Predicted effects of antibody Fv mutations on binding to an RmlD-like domain

The binder covers a surface of helices, a short strand and neighbouring loops on an RmlD-like substrate binding domain-containing protein from Cyanobacteriota. All structures and outcomes here come from computed predictions of the interface, with no affinity measured.

Target sequence: MLYPQVTICRMPLMFGTAPAQSSRFIQPFIRVLRSHQPLALFTDEWRTPVSATTAAQGLLLALNHPGELFHLGGKERISRYQFGQLMAESLHLPTELIQPARQQDVPMAAPRPQDVSLDSSKAFSLGYNPPSLQTQLQALQGQV

Starting antibody Fv: VH: QVQLQESGPGLVKPSETLSLTCTVSGFSITKYQWHWVRQAPGKGLEWLGVIFVGGGTIYNTPFTSRLTISVDTSKNQFSLKLSSVTAADTAVYYCARRINLAFDHWGQGTLVTVSS VL: EIVLTQSPDFQSVTPKEKVTITCRASQSVLSILHWYQQKPDQSPKLLIKHASTLVSGIPSRFSGSGSGTDFTLTINSLEAEDAATYYCQQYLNIEITFGQGTKLEIK

Predicted structure:
Amino acid sequence: MLYPQVTICRMPLMFGTAPAQSSRFIQPFIRVLRSHQPLALFTDEWRTPVSATTAAQGLLLALNHPGELFHLGGKERISRYQFGQLMAESLHLPTELIQPARQQDVPMAAPRPQDVSLDSSKAFSLGYNPPSLQTQLQALQGQV
Amino acid sequence: QVQLQESGPGLVKPSETLSLTCTVSGFSITKYQWHWVRQAPGKGLEWLGVIFVGGGTIYNTPFTSRLTISVDTSKNQFSLKLSSVTAADTAVYYCARRINLAFDHWGQGTLVTVSS
Amino acid sequence: EIVLTQSPDFQSVTPKEKVTITCRASQSVLSILHWYQQKPDQSPKLLIKHASTLVSGIPSRFSGSGSGTDFTLTINSLEAEDAATYYCQQYLNIEITFGQGTKLEIK
Repeated sequence: MLYPQVTICRMPLMFGTAPAQSSRFIQPFIRVLRSHQPLALFTDEWRTPVSATTAAQGLLLALNHPGELFHLGGKERISRYQFGQLMAESLHLPTELIQPARQQDVPMAAPRPQDVSLDSSKAFSLGYNPPSLQTQLQALQGQV
Repeated sequence: QVQLQESGPGLVKPSETLSLTCTVSGFSITKYQWHWVRQAPGKGLEWLGVIFVGGGTIYNTPFTSRLTISVDTSKNQFSLKLSSVTAADTAVYYCARRINLAFDHWGQGTLVTVSS
Repeated sequence: EIVLTQSPDFQSVTPKEKVTITCRASQSVLSILHWYQQKPDQSPKLLIKHASTLVSGIPSRFSGSGSGTDFTLTINSLEAEDAATYYCQQYLNIEITFGQGTKLEIK
């Protein structure tokens, strides 16, 4: 049996639970802040992140729309620096240790895209409803 | 328990450098971010810049060529230097501590007048 | 740069009235918006942090609400000592900005 059309989902930067020693997205940030060490985060890298739970809800919605392309990003476009500030506040970590940095000021072998934020308005119009980042981050209290 | 106190000359001539010191008591200066904010007479609050844990600085865009913020850990002090001042730099200058994205402690403020 | 626009600039008020001050951000600041009170010849004093959290020691007649771009400070049953200038402030971006201020005077 063949599936006649494929639905394609473009995924945003995602965050969620993982073991404390994990190298996944937010776990290194949490580890640095818990060690009371400065954390430098880029002000010139933009994303529309969501929790893994929110992304899964978007994937379930996409199963009802064969042959379509969806962006499943969040409703909030945010820099890495702004995200780190919100994450630290939501998880009761020391926000004063977060310092701004610019990607352009770091030696790199190749240029990197500054803005990988997604326009997900099509998915929103069909019922994809990501909560605020604060809400999604607060849901991780005690799990990270 | 944490106290901040601004000090420095109250009168500065045009084109010279405005220099202020904030003395911090009750806490180690190395553990927080420290800010300067000013207020021209009858005007609103204007953020000038910050010195971070570890010594990095960020200045408000209009001031990037004239402003220096530094720390002296042995005296538990941080300072402001604003070069090439004009009458537009006449203001009350405040030092402030940031905790949890807000300024929870402010110095009493010191008026600096730029006049011939 | 995130511009914060307060309204009104000035209001003459009667004691025991309900007073509402607004702050509008030029782009979303999420909930990272704070309110300060400044009495004449005094330093600013933090009233409300994170849009709606009342700071310990501040009278319960003060409250805040809003998120994103539109925020409100409310004083229920104004007292004479509330005559002051009020500022909103954001710290979502690296460059901190304040609103232009709202001055309240007693009639």

Numbering is sequential along each chain. Binder residues are marked heavy-chain or light-chain, and each trial is built on and compared with the parent, the best design so far.

In trial 1, heavy-chain p.Val53Arg lowers predicted affinity. In the parent, this CDR-H2 valine rests against target Leu97 while its backbone hydrogen-bonds to target Gln99. The variant cannot be placed reliably on the target, but a long, charged side chain is plausibly a poor substitute for a compact, nonpolar one beside a leucine.

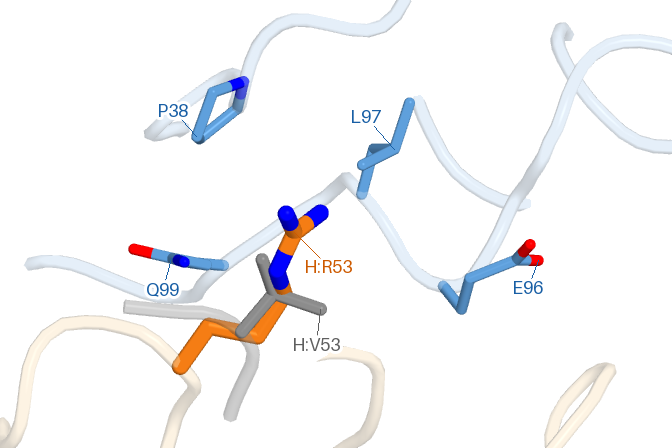
Heavy-chain p.Val53Arg, with the old side chain in gray, the new one in orange and target Pro38, Glu96, Leu97 and Gln99 in blue. Only one of the repeated predictions is pictured each time, with dashes for its possible hydrogen bonds; only those that persist from model to model count as bonds in the text.

In trial 2, the modelled grip of the heavy-chain p.Val53Ser + p.Arg98Thr variant loosens. Its binding geometry is uncertain. Serine offers less nonpolar surface to target Leu97, and threonine may be too short to replace the CDR-H3 arginine's hydrogen bond to the backbone of target Thr95. Either mutation, or both, could be responsible.

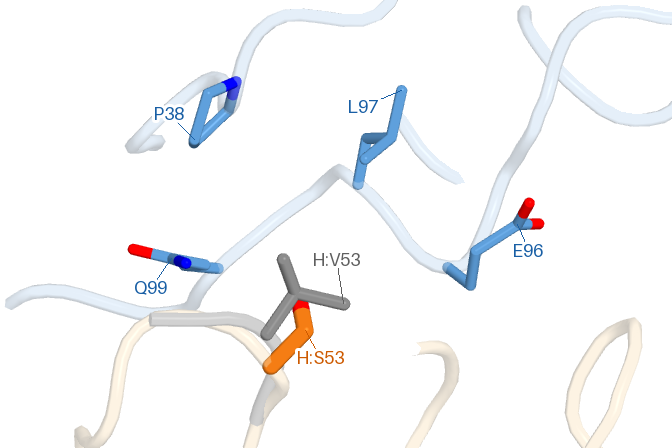
Heavy-chain p.Val53Ser with target Pro38, Glu96, Leu97 and Gln99.

In trial 3, the binder bearing heavy-chain p.Leu101Thr is predicted to stick to the target less well than the parent. The CDR-H3 leucine lies against target Gln85, on a helix. No dependable arrangement emerges for the variant, though the smaller, more polar threonine probably covers that helix less effectively.

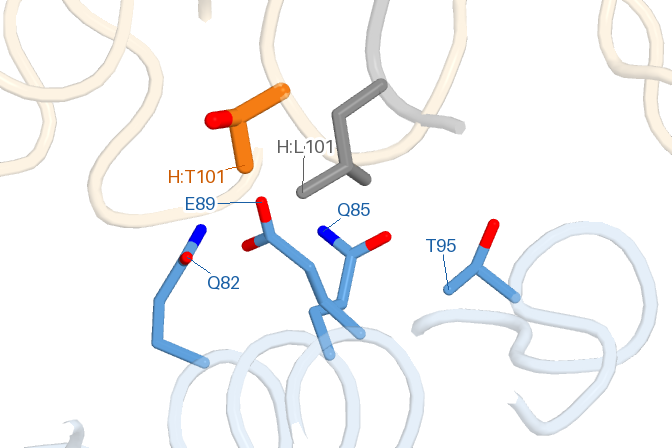
Heavy-chain p.Leu101Thr with target Gln82, Gln85, Glu89 and Thr95.

In trial 4, heavy-chain p.Phe52Ile + light-chain p.Ile32Arg confers diminished predicted binding relative to the parent. The CDR-H2 phenylalanine covers target Gln99 and Pro100 on the strand, whereas the CDR-L1 isoleucine has no consistent partner. Losing the ring or adding a bulky charge could each do harm, and this trial, which yields no trustworthy complex, does not separate them.

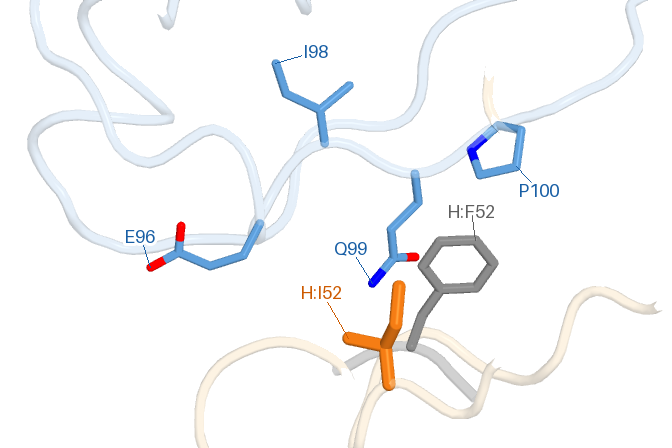
Heavy-chain p.Phe52Ile, with the variant overlaid on the parent's pose, beside target Glu96, Ile98, Gln99 and Pro100.

In trial 5, light-chain p.Leu30Gln lowers computed affinity. This CDR-L1 leucine sits against target loop residues Glu76 and Ile78. Where the glutamine would lie is unclear, but its polar amide is likely a poorer match for the isoleucine and the aliphatic stem of the glutamate.

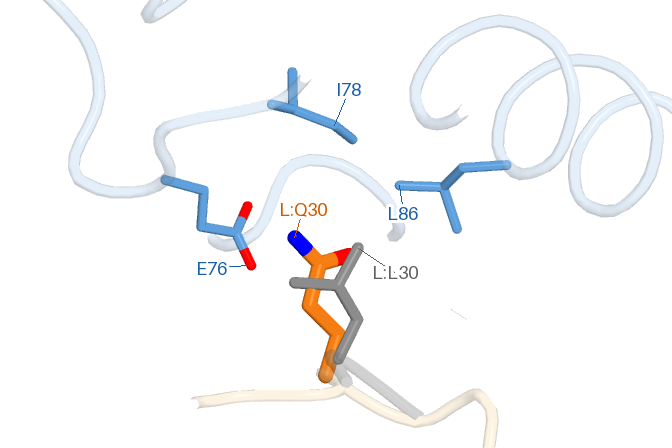
Light-chain p.Leu30Gln, overlaid on the parent's pose, with target Glu76, Ile78 and Leu86.

In trial 6, the predicted grip of the heavy-chain p.Phe52Ile variant loosens. This mutation is therefore unfavourable even without its companion from trial 4. The new contacts are again unresolved, but a flat ring may cover target Gln99 and Pro100 better than a branched side chain can, since aromatic rings often stack well on proline.

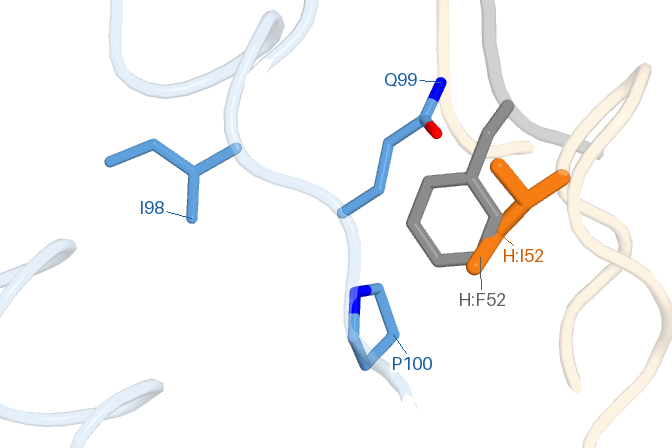
Heavy-chain p.Phe52Ile with target Ile98, Gln99 and Pro100.

In trial 7, the binder bearing light-chain p.Leu30Phe is expected to stick better than the parent, and it becomes the new parent. The phenylalanine keeps the contacts with target Glu76 and Ile78 and also reaches target Leu86. Elsewhere, heavy-chain Leu101 meets target Thr95, and the backbones of light-chain Tyr91 and Leu92 gain hydrogen bonds to target Gln85. The larger nonpolar group appears to fill the space between loop and helix, which may help seat the neighbouring CDR-L3.

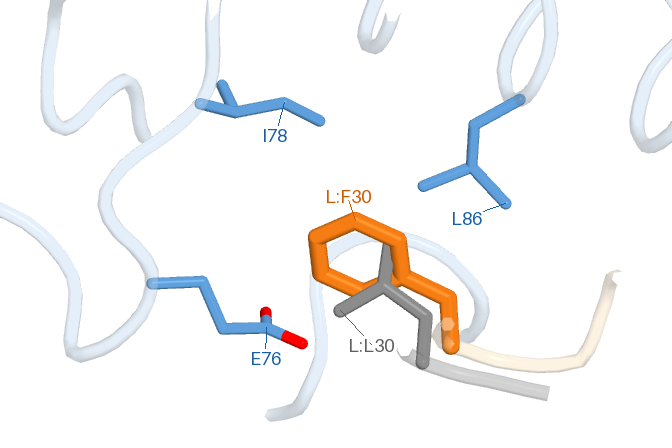
Light-chain p.Leu30Phe with target Glu76, Ile78 and Leu86.

In trial 8, judged against this parent, heavy-chain p.Asn100Val confers greatly diminished predicted binding. The CDR-H3 asparagine only grazes target Thr95 and Glu96, and the variant has no reliable placement, so the contacts do not explain so large a loss. One possibility is that asparagine supports a loop shape that the β-branched valine cannot adopt.

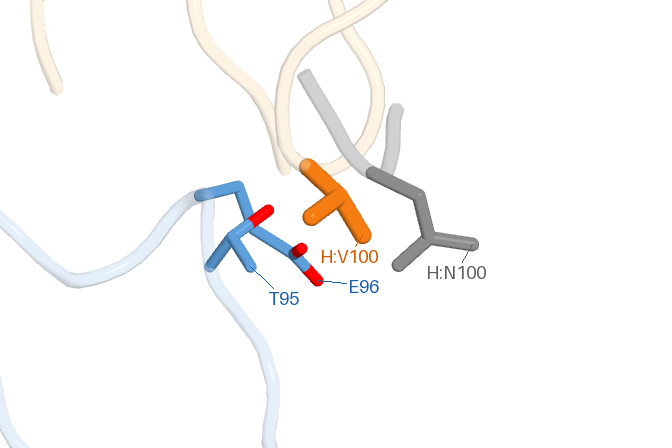
Heavy-chain p.Asn100Val, overlaid on the parent's pose, with target Thr95 and Glu96.

In trial 9, light-chain p.Asn93Asp raises predicted affinity and is carried forward. The CDR-L3 asparagine hydrogen-bonds to target Gln82, whereas the aspartate merely brushes target Tyr81 and Gln82. Heavy-chain Arg98 gains contact with target Glu96. However, heavy-chain Leu101 and the backbone of light-chain Leu92 disengage from target Gln85, and light-chain Ile94 parts from target Thr43. These shifts do not readily account for the improvement.

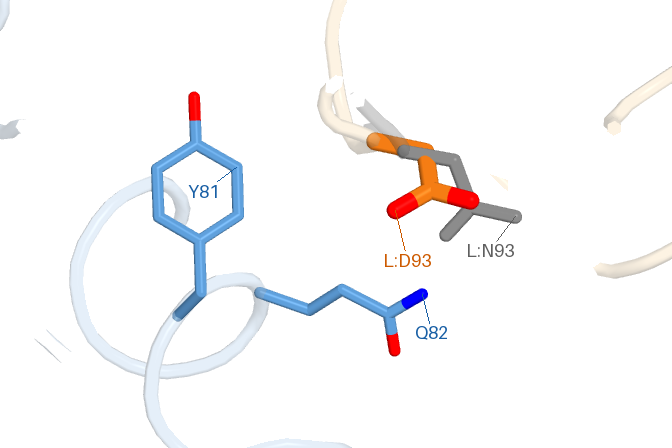
Light-chain p.Asn93Asp with target Tyr81 and Gln82.

In trial 10, the modelled grip of the light-chain p.Ile96Val variant neither tightens nor loosens appreciably, and the parent is retained. Neither side chain at this CDR-L3 position makes lasting contact with the target, which may be why removing a carbon is tolerated. Heavy-chain Leu101 loses contact with target Glu89, and light-chain Tyr91 its backbone hydrogen bond to target Gln85, at no evident cost.

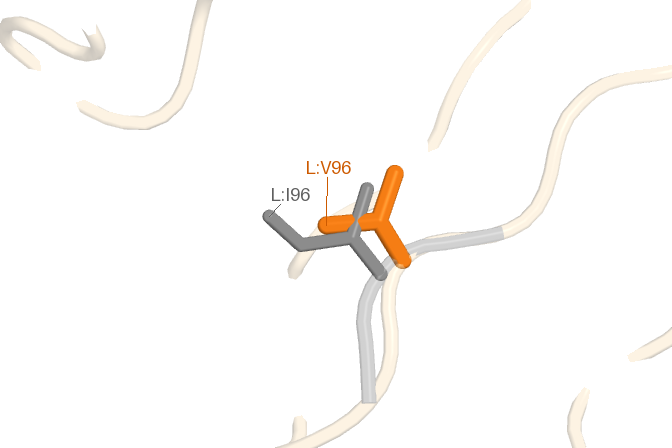
Light-chain p.Ile96Val, with no target residue near enough to be drawn.

In trial 11, the binder bearing light-chain p.Leu92Arg is predicted to stick far worse than the parent. This CDR-L3 leucine leans on target Gln82 in the helix. The variant does not settle into a credible complex, perhaps because the site cannot accommodate the length or charge of arginine.

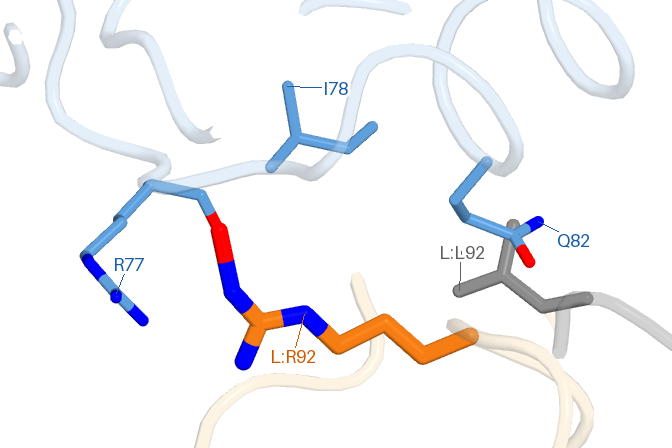
Light-chain p.Leu92Arg with target Arg77, Ile78 and Gln82.

In trial 12, light-chain p.Phe30Tyr confers sharply diminished computed binding relative to the parent. The phenylalanine nestles among target Glu76, Ile78 and Leu86, and tyrosine differs only by a hydroxyl. Although the variant's geometry is uncertain, that group may be crowded or buried without a hydrogen-bond partner. Together with the glutamine result, this suggests that the site disfavours polar groups.

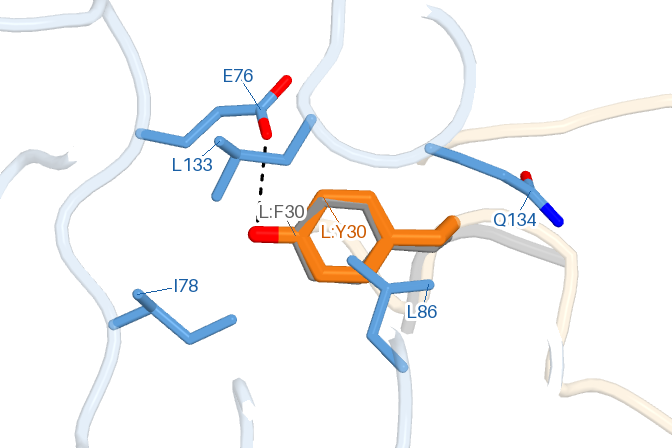
Light-chain p.Phe30Tyr with target Glu76, Ile78, Leu86, Leu133 and Gln134.

In trial 13, light-chain p.Leu92Asp greatly lowers predicted affinity. The leucine that lies against target Gln82 gives way to a short, acidic side chain whose contacts cannot be assigned. Because both charges fare badly here, loss of nonpolar packing is a likelier explanation than the sign of the charge.

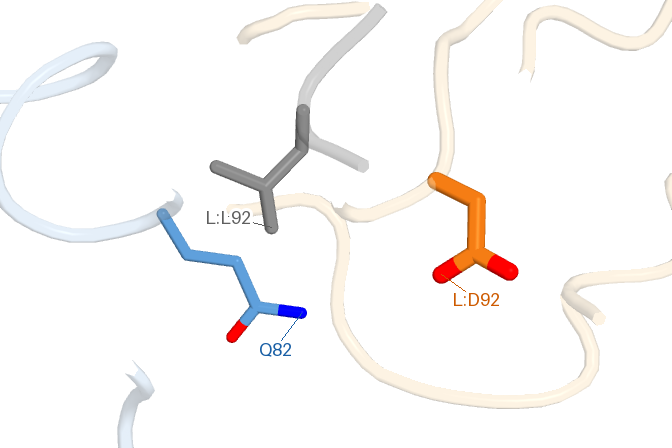
Light-chain p.Leu92Asp, overlaid on the parent's pose, with target Gln82.

In trial 14, the predicted grip of the heavy-chain p.Ile58Phe variant tightens, and the mutation is kept. Both side chains at this CDR-H2 position contact target Pro100, but the aromatic face may suit the proline ring better, as also proposed for heavy-chain Phe52. The gain comes despite lost packing between heavy-chain Arg98 and target Thr95, and between heavy-chain Leu101 and target Glu89.

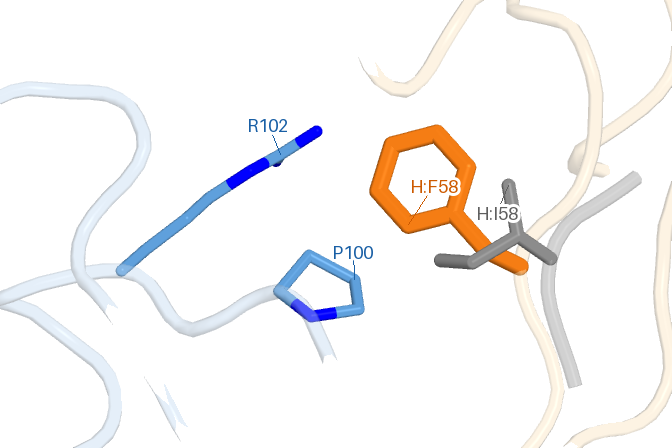
Heavy-chain p.Ile58Phe with target Pro100 and Arg102.

In trial 15, the binder bearing heavy-chain p.Ile99Gly + light-chain p.Glu95Pro is expected to stick better than the parent, and both mutations are kept. The CDR-H3 isoleucine only skims target Glu96, and neither the glycine nor the old or new CDR-L3 residue engages the target steadily. Heavy-chain Arg98 regains its packing against target Thr95 and light-chain Asp93 settles against target Gln82, while heavy-chain Val53 loses its backbone hydrogen bond to target Gln99. Glycine permits unusual backbone angles and proline restricts them, so the benefit may come from loop shape, but neither mutation can be credited alone.

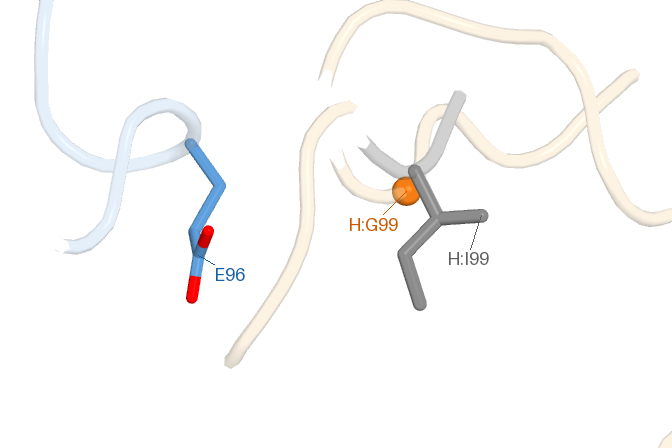
Heavy-chain p.Ile99Gly with target Glu96.

The best design of the series carries heavy-chain p.Ile58Phe + p.Ile99Gly and light-chain p.Leu30Phe + p.Asn93Asp + p.Glu95Pro. Its predicted binding is far better than that of the starting Fv, and its interface is modelled with confidence.

Final antibody Fv: VH: QVQLQESGPGLVKPSETLSLTCTVSGFSITKYQWHWVRQAPGKGLEWLGVIFVGGGTFYNTPFTSRLTISVDTSKNQFSLKLSSVTAADTAVYYCARRGNLAFDHWGQGTLVTVSS VL: EIVLTQSPDFQSVTPKEKVTITCRASQSVFSILHWYQQKPDQSPKLLIKHASTLVSGIPSRFSGSGSGTDFTLTINSLEAEDAATYYCQQYLDIPITFGQGTKLEIK

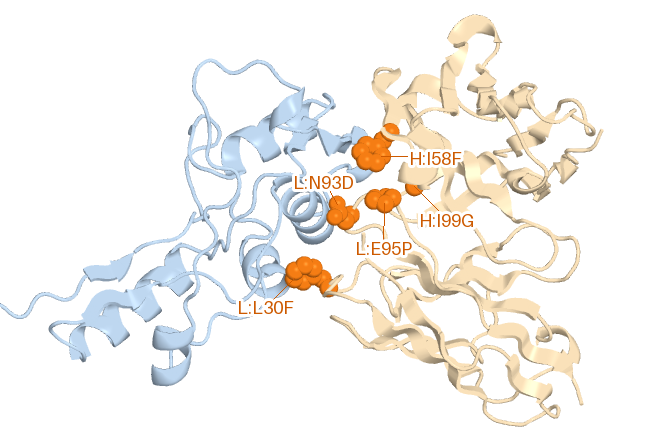
The whole final complex, with the target in pale blue, the binder in pale orange and side chains that differ from the start as orange spheres.

Along the target's strand and the short helix before it, the predictions favour aromatic rings at heavy-chain positions 52 and 58 against target Pro100, and a compact nonpolar residue at heavy-chain 53 against target Leu97. Leucine is preferred to threonine at heavy-chain 101. Exposed target backbone takes polar partners, with heavy-chain Arg98 hydrogen-bonding to target Thr95 and heavy-chain Gln33 to target Glu96 and Ile98, although neither binder residue is tested alone.

Across the rest of the site, the predictions favour phenylalanine at light-chain 30, which in the final model lies among target Glu76, Ile78, Leu86, Leu133 and Gln134. They also favour light-chain Leu92 and Asp93 beside target Gln82. Untested support includes hydrogen bonds from light-chain His50 to target Glu89 and from light-chain Ser31 to target Gln134, along with light-chain Ile94 against target Tyr81 and Pro100. Within the loops, they favour keeping heavy-chain Asn100 and pairing heavy-chain Gly99 with light-chain Pro95. They argue against arginine at heavy-chain 53, isoleucine at heavy-chain 52 and glutamine at light-chain 30, and most strongly against tyrosine at light-chain 30, either charge at light-chain 92 and valine at heavy-chain 100.